The target was a nuclear receptor domain-containing protein from Neoptera.

Target sequence: MGTGDRLLDIPCKVCGDRSSGKHYGIYSCDGCSGFFKRSIHRNRVYTCKAQGDSKGRCPIDKTHRNQCRACRLNKCFQSAMNKDGKF

Starting nanobody (VHH), numbered sequentially along the chain: QVQLQESGGGLVQAGGSLRLSCTTSGFVLYYYADSWFRQAPGEEREFVGAISKYRGKTDYADSVEGRFTISRDNAKNTFYLQMNSLKTEDTAVYYCARAIRYGTRPPSPDEYDVWGQGTQVTVSS

Modelled complex:
């Protein structure tokens, strides 16, 4: 969650939406930072439901980021999101 | 489904070296850490060492620090345990493990979701 007065012209490294600052070590939007926080707090393992060669390759952009939680979380880690004190 | 398979165990003289391999197969979109554990007869499973996937951190049990090294070869889907200066107390079945859930403590076996079947290492005097 964020407001227009918190948004930067620096894109979220996960989805490309406008970031609201650094969260978990990278510039990210409130949506992706909140998603990462919830996913890590609950130790969730998500399954990508795409089939065939699309598995693991779901688009993660402003309009598609909610369609595959597994690919979104993978993109969070590939973008160097992390929580301090974790291995 | 991810599967892990150890190899490289055997009989080695004290002071010698041995390299274990853990080959991973199957689909996994993300994971957080790979680790080695070991279990001697009549004892509980003991943490040996871990390497994080994304953060580049390593962690080792005090008993092996400075003698054992974990490494990874992503092109071969394999990670390794190089064991140097082996001692008879290193005799055990060695297991590789992978943490798919985001965990806080590499030494805890409860934080590892996938396990290999084990490979015997025997260090003779």
């Amino acid at each position: 969650m964020g407001t227009g007065d918190r948004l930067l012209d620096i894109p979220c490294k996960v989805c490309g939406d406008r970031s609201s600052g650094k969260h978990y070590g990278i510039y990210s939007c409130d949506g992706c930072s909140g998603f990462f926080k919830r996913s890590i707090h609950r130790n969730r393992v998500y399954t990508c439901k795409a089939q065939g060669d699309s598995k693991g390759r779901c688009p993660i952009d402003k309009t598609h980021r909610n369609q595959c939680r597994a690919c979104r979380l993978n993109k969070c880690f590939q973008s160097a999101m992390n929580k301090d004190g974790k291995f | 489904q991810v599967q892990l398979q150890e190899s490289g165990g055997g009989l080695v003289q004290a002071g010698g070296s041995l390299r274990l391999s853990c080959t991973t197969s199957g689909f996994v979109l993300y994971y957080y850490a790979d680790s080695w554990f070991r279990q001697a007869p009549g004892e509980e499973r003991e943490f040996v060492g871990a390497i994080s996937k994304y953060r580049g951190k390593t962690d080792y049990a005090d008993s092996v620090e400075g003698r054992f090294t974990i490494s990874r070869d992503n092109a071969k889907n394999t990670f390794y345990l190089q064991m140097n200066s082996l001692k008879t107390e290193d005799t055990a079945v060695y297991y590789c493990a992978r943490a798919i859930r985001y965990g806080t403590r590499p030494p805890s076996p409860d934080e590892y979701d996938v396990w290999g079947q084990g490979t015997q290492v025997t260090v003779s005097s």

All structures were modelled, and every statement about binding is a prediction drawn from those models rather than a measurement.

In the first round, p.Leu29Val in CDR1 gave a nanobody that was expected to be a stronger binder, and it became the parent sequence. Leu29 had rested against target Gly56, Ala70, Cys71 and Asn74. Valine kept these neighbours and added Cys48, suggesting that a shorter, β-branched side chain sat more snugly in this patch.

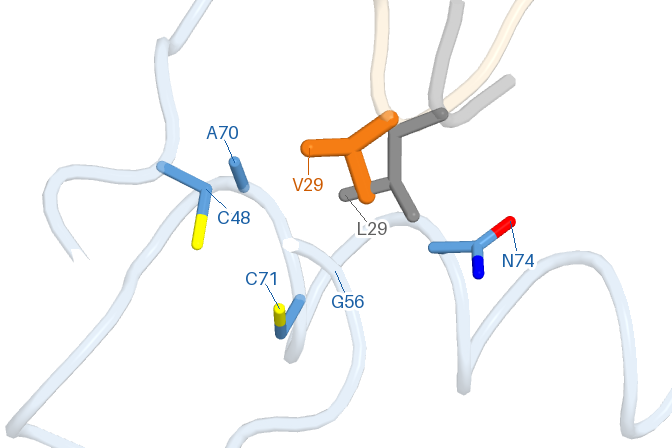
Replacement p.Leu29Val, with the old side chain in gray, the new one in orange, and target Cys48, Gly56, Ala70, Cys71 and Asn74 in blue. Throughout, dashed lines are the polar contacts of just the one model drawn; the text follows the consensus of the predictions, so the two can differ.

Round 2 combined p.Ser52Thr in CDR2 with p.Tyr102Lys in CDR3, and a much weaker binder was expected. In the parent sequence, Ser52 touched target Phe87, while Tyr102 lay against target Ile40, Phe77, Lys83 and Lys86 and hydrogen-bonded to Asn82 and the Lys83 backbone. The variant could not be placed reliably. Exchanging a ring for a positive charge near target lysines may have been costly, but neither replacement was tested alone.

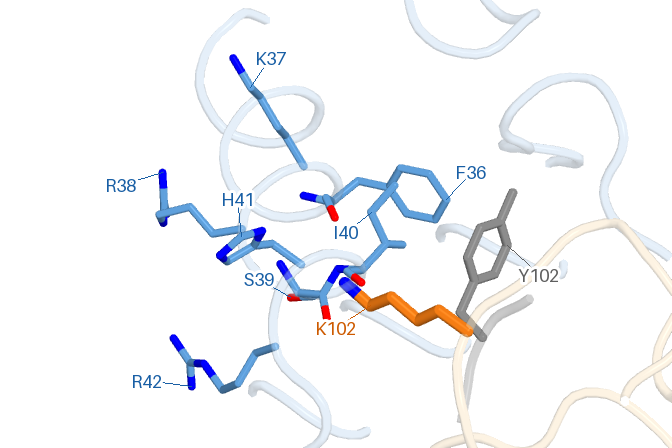
Replacement p.Tyr102Lys, overlaid on the parent pose, with target residues Phe36 through Arg42.

With p.Pro106Ala in CDR3, round 3 yielded what was expected to be a weaker binder. Pro106 had no persistent target contact in the parent sequence, and the variant's position was uncertain, so contacts did not explain the result. Proline restricts the backbone and may have helped shape the loop.

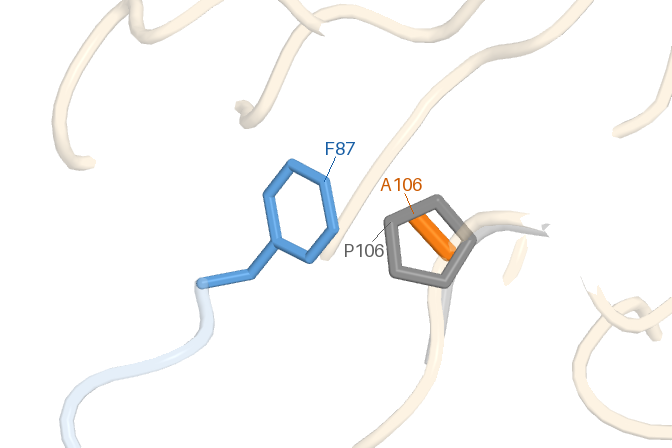
Replacement p.Pro106Ala, shown with target Phe87.

Round 4 introduced p.Tyr30Phe in CDR1, and the variant was expected to bind more weakly. Tyr30 had hydrogen-bonded to the backbone of target Tyr46 while leaning on the helical residues Ala70, Leu73, Asn74 and Phe77. No dependable pose emerged, but because phenylalanine lacks only the hydroxyl, loss of that hydrogen bond was the likely cause.

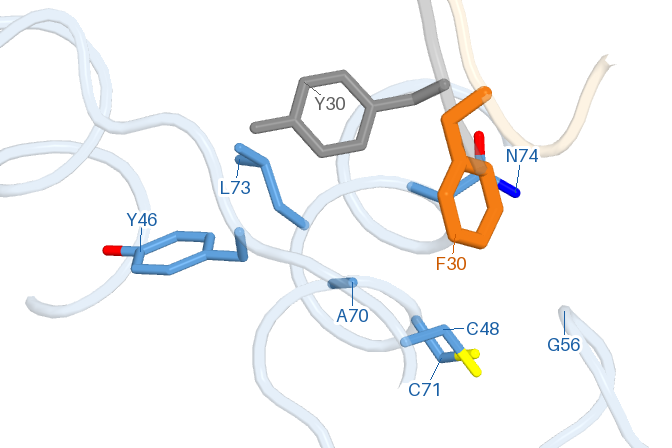
Replacement p.Tyr30Phe among target Tyr46, Ala70, Leu73 and Asn74.

The pairing of p.Tyr30Arg and p.Ser52Gly in round 5 was expected to make a much weaker binder. It removed both the ring that bridged target Tyr46 and the nearby helix and the serine side chain beside target Phe87. With no settled model of the complex, their separate effects remained unknown.

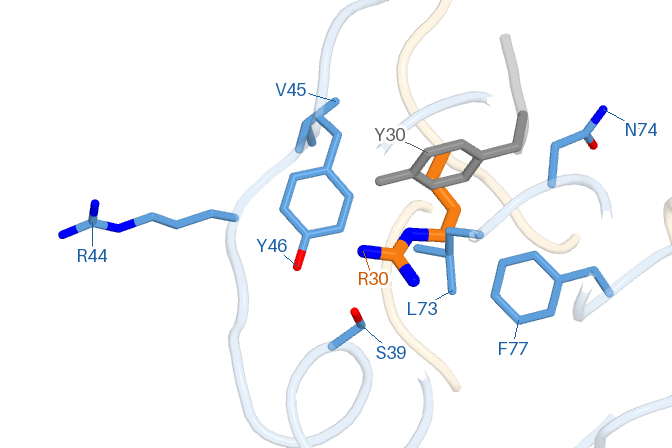
Replacement p.Tyr30Arg, overlaid on the parent pose, near target Arg44, Tyr46, Leu73 and Phe77.

Round 6 joined p.Tyr30Phe to p.Asp59Gly in CDR2; the prediction was a much weaker binder. Asp59 had contacted target Phe87, and the variant had no clear binding geometry. The decline exceeded that of p.Tyr30Phe alone, suggesting an added cost from glycine, perhaps through lost packing or a looser backbone.

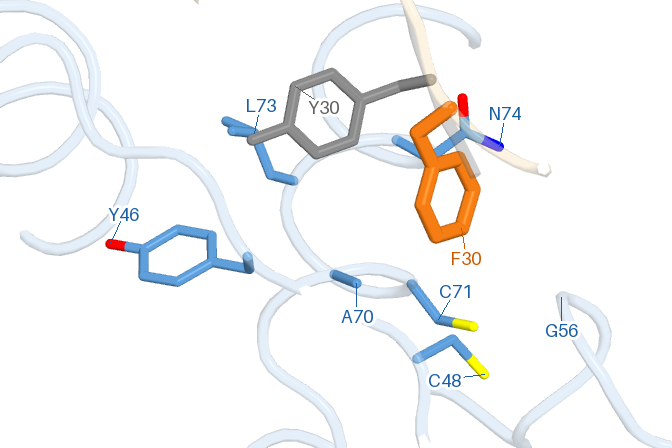
Replacement p.Tyr30Phe with target Tyr46, Cys48, Ala70, Leu73 and Asn74.

In round 7, p.Lys57Arg in CDR2 was expected to produce a far weaker binder. Lys57 had lain against target Phe87. Arginine preserves the charge, so its broader guanidinium group may have been hard to accommodate, although the variant's placement was too uncertain to show this.

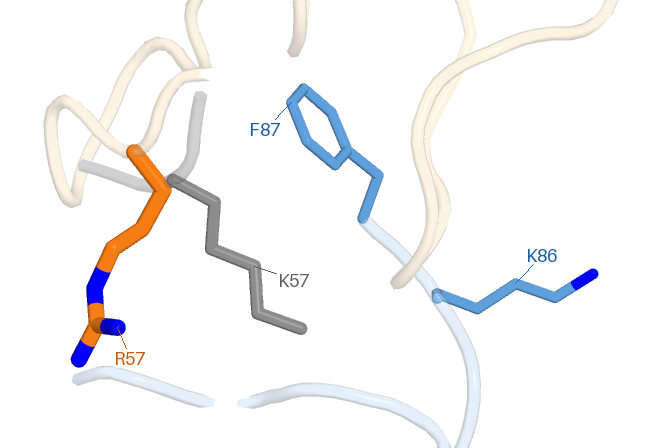
Replacement p.Lys57Arg, overlaid on the parent pose, beside target Lys86 and Phe87.

Round 8 tested p.Tyr54Phe with p.Lys57Val, both in CDR2, and predicted binding was essentially unchanged. Phe54 still met target Phe77 and Gln78 but lacked the tyrosine's hydrogen bond to Asn74. Val57 maintained contact with target Phe87, while binder Arg55 lost its packing against target Asn82. In this combination, neither the hydroxyl at 54 nor the charge at 57 appeared essential. The pair was not carried forward.

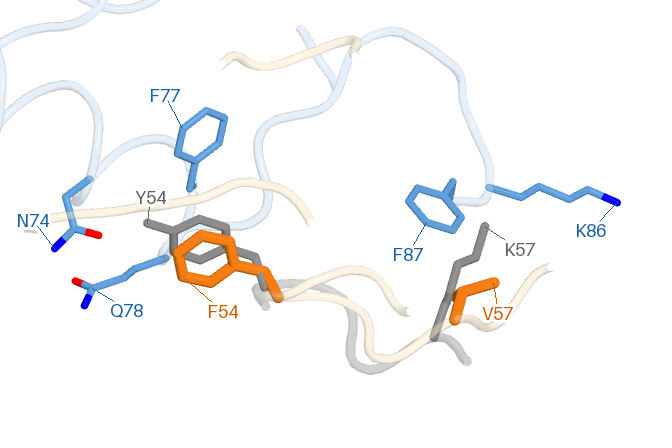
Replacements p.Tyr54Phe and p.Lys57Val with target Asn74, Phe77, Gln78, Lys86 and Phe87.

After p.Arg101Leu in CDR3, the round 9 nanobody was expected to be a much weaker binder. Arg101 had rested on Asn43 in a target loop. A purely hydrophobic side chain may have suited this polar neighbour poorly, but no trustworthy pose was available to check.

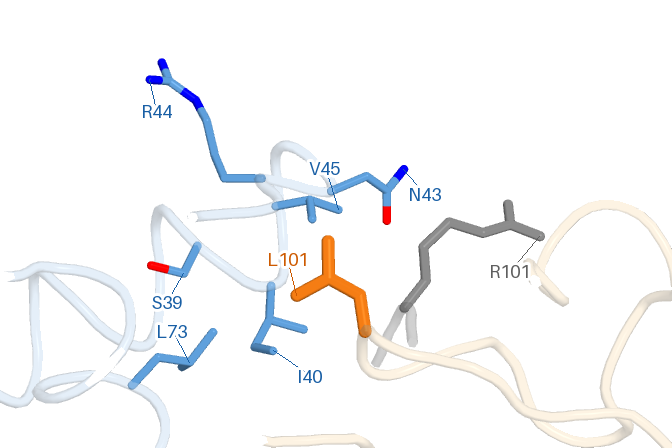
Replacement p.Arg101Leu near target Ile40, Asn43, Arg44 and Val45.

Round 10 brought together p.Tyr32Val in CDR1 and p.Gly103Ala in CDR3, with far weaker binding expected. Both original residues only grazed target Lys86, and the variant could not be positioned with confidence, so contacts offered little explanation. Either replacement might have altered loop shape.

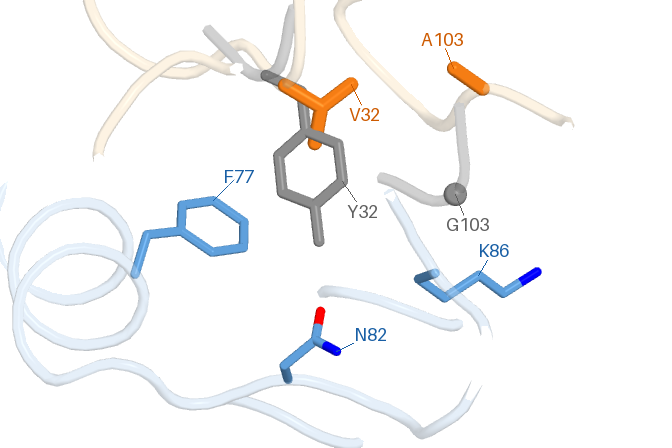
Replacements p.Tyr32Val and p.Gly103Ala, overlaid on the parent pose, with target Phe77, Asn82 and Lys86.

For p.Pro106Ile in round 11, the expectation was a much weaker binder. There was no stable proline contact to lose, and the new complex was poorly defined. That both small alanine and bulkier isoleucine fared worse supported a conformational role for Pro106.

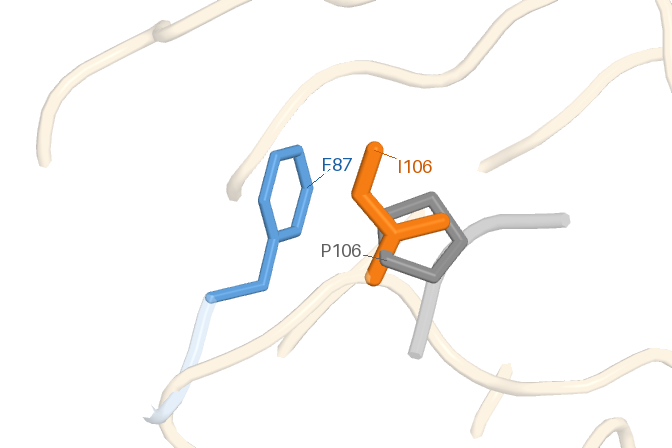
Replacement p.Pro106Ile, overlaid on the parent pose, with target Phe87.

The round 12 replacement, p.Tyr30Gln, was expected to weaken binding greatly. Glutamine can form hydrogen bonds but has no ring to lay against target Ala70, Leu73, Asn74 and Phe77, and it gave no reliable pose. Together with the phenylalanine result, this suggested that position 30 needed both ring and hydroxyl.

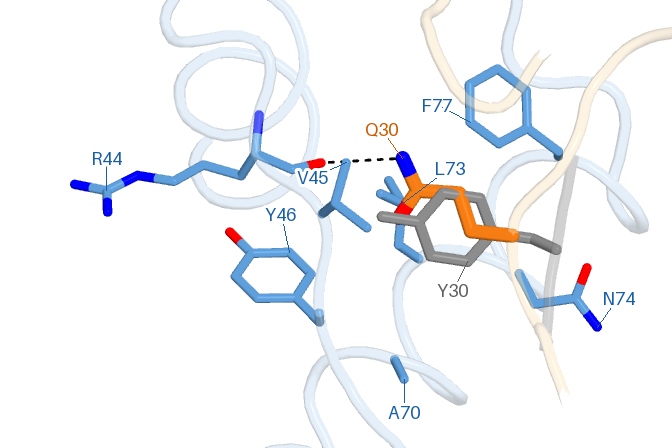
Replacement p.Tyr30Gln among target Tyr46, Ala70, Leu73, Asn74 and Phe77.

Round 13 coupled the reversion p.Val29Leu with p.Ser52Arg and was expected to give a far weaker binder. The changes affected the patch around target Cys71 and the contact with target Phe87, leaving the binding mode unresolved. Leucine had already compared unfavorably with valine, so the loss could not be assigned to arginine alone.

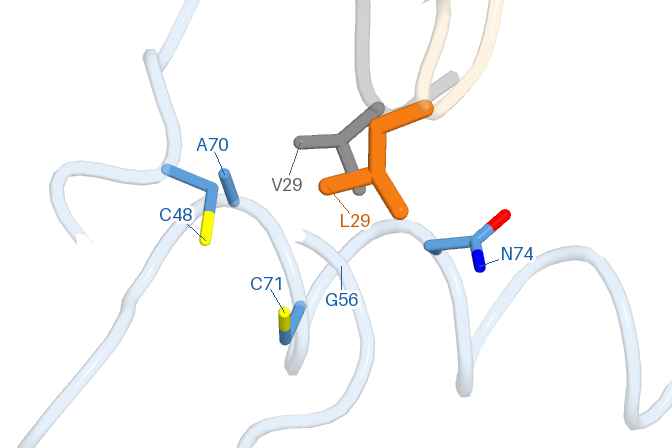
Replacement p.Val29Leu with target Cys48, Gly56, Ala70, Cys71 and Asn74.

When p.Val29Leu accompanied p.Tyr102Phe in round 14, a much weaker binder was predicted. Phenylalanine could not supply the side-chain hydrogen bonds of Tyr102, whose partners had been target Asn82 and the Lys83 backbone. No convincing pose was found, however, and the reversion might itself have accounted for the decline.

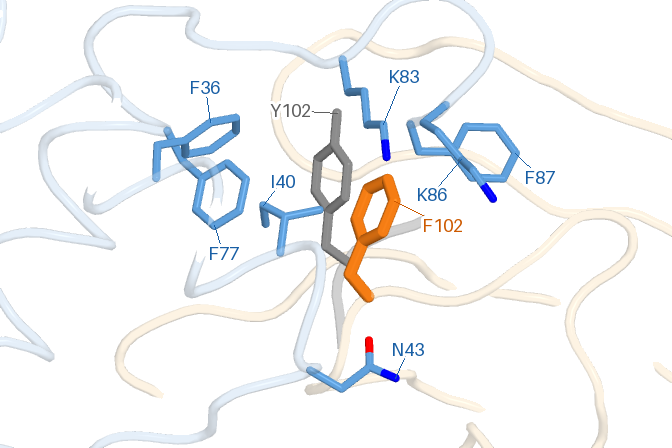
Replacement p.Tyr102Phe among target Phe36, Ile40, Phe77, Lys83 and Lys86.

Round 15 made two CDR2 replacements, p.Ile51Val and p.Arg55His, and the result was expected to be a stronger binder. Position 51 only brushed target Phe87 before and after. Arg55 had contacted target Asn82 and hydrogen-bonded to the Lys86 backbone, whereas His55 lightly touched target Ala80, Asn82 and Phe87. These looser contacts did not explain the gain, and neither replacement could be credited alone. Both joined Val29 in the parent sequence.

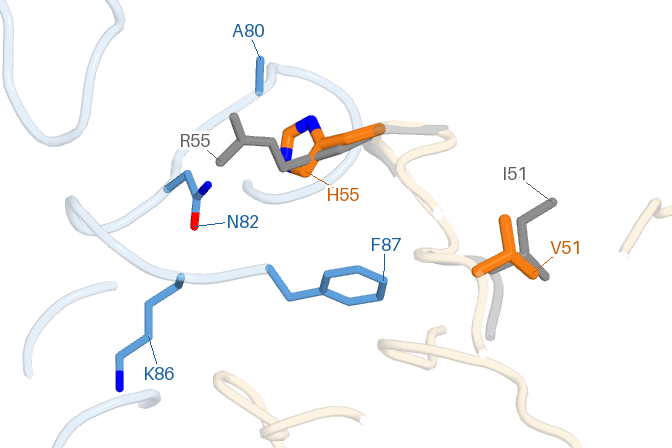
Replacements p.Arg55His and p.Ile51Val with target Ala80, Asn82, Lys86 and Phe87.

In round 16, p.Val29Leu alone was expected to turn this parent sequence into a much weaker binder. Val29 had nestled against target Gly56, Ala70, Cys71 and Asn74, whereas the leucine variant had no well-defined placement. This agreed with the first round and pointed to a preference for the more compact side chain.

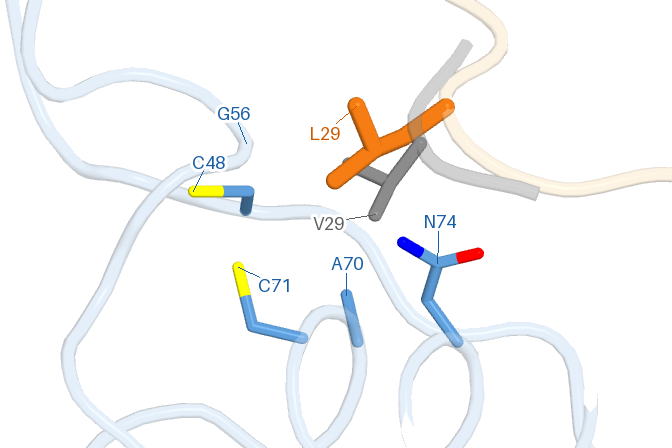
Replacement p.Val29Leu, overlaid on the parent pose, with target Cys48, Gly56, Ala70, Cys71 and Asn74.

Round 17 introduced p.Ser52Tyr, and the nanobody was expected to be a much stronger binder. Like serine, Tyr52 contacted target Phe87, but the surrounding contacts shifted. Binder His55 now packed against that phenylalanine, the Gly103 backbone hydrogen-bonded to target Lys86, and binder Arg105 hydrogen-bonded to the backbone of the same lysine. Binder Ala33 and Ala50 lost contact with target Phe87, as did Tyr102 with target Phe36. The new ring may have offered Phe87 an aromatic partner and settled the end of the target chain against CDR3. The replacement was retained.

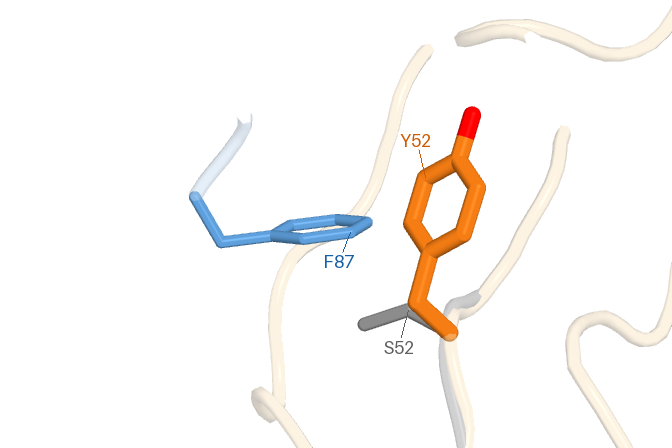
Replacement p.Ser52Tyr beside target Phe87.

The best design overall carried p.Leu29Val, p.Ile51Val, p.Ser52Tyr and p.Arg55His. It was expected to be a much stronger binder than the starting nanobody, with moderate confidence in its modelled interface.

Final sequence: QVQLQESGGGLVQAGGSLRLSCTTSGFVVYYYADSWFRQAPGEEREFVGAVYKYHGKTDYADSVEGRFTISRDNAKNTFYLQMNSLKTEDTAVYYCARAIRYGTRPPSPDEYDVWGQGTQVTVSS

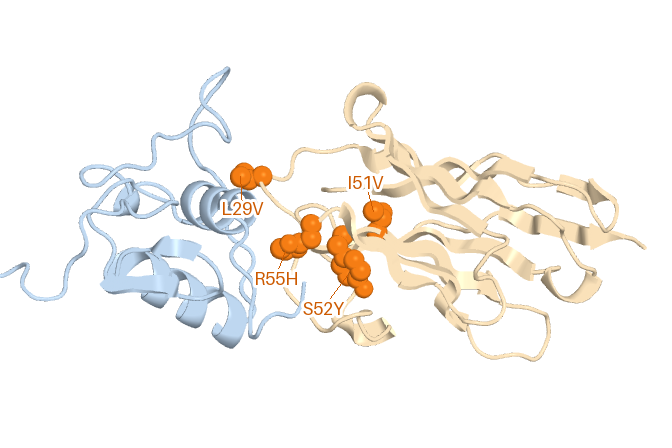
The whole final complex, with the target in pale blue, the binder in pale orange and the side chains that differ from the start as orange spheres.

Taken together, the predictions favored a binder that covered the target's helical surface from Ala70 to Gln78 and also held its terminal Lys86 and Phe87. On the helical side, they favored a compact valine at binder position 29 and a tyrosine at 30, which packed against the helix and, in the final model, hydrogen-bonded to the backbones of target Arg44 and Tyr46. Aromatic rings at binder positions 54 and 102 also met target Phe77, although neither was varied alone. At the terminus, the predictions favored binder Tyr52 against Phe87, accompanied by the Val51 and His55 pair and by hydrogen bonds from CDR3 to target Lys86. They disfavored leucine at binder position 29, loss of the ring or hydroxyl at 30, arginine at 57, leucine in place of Arg101, and alanine or isoleucine in place of Pro106. Changes to binder Tyr32, Asp59, Tyr102 and Gly103 also warranted caution, though that evidence came only from paired replacements.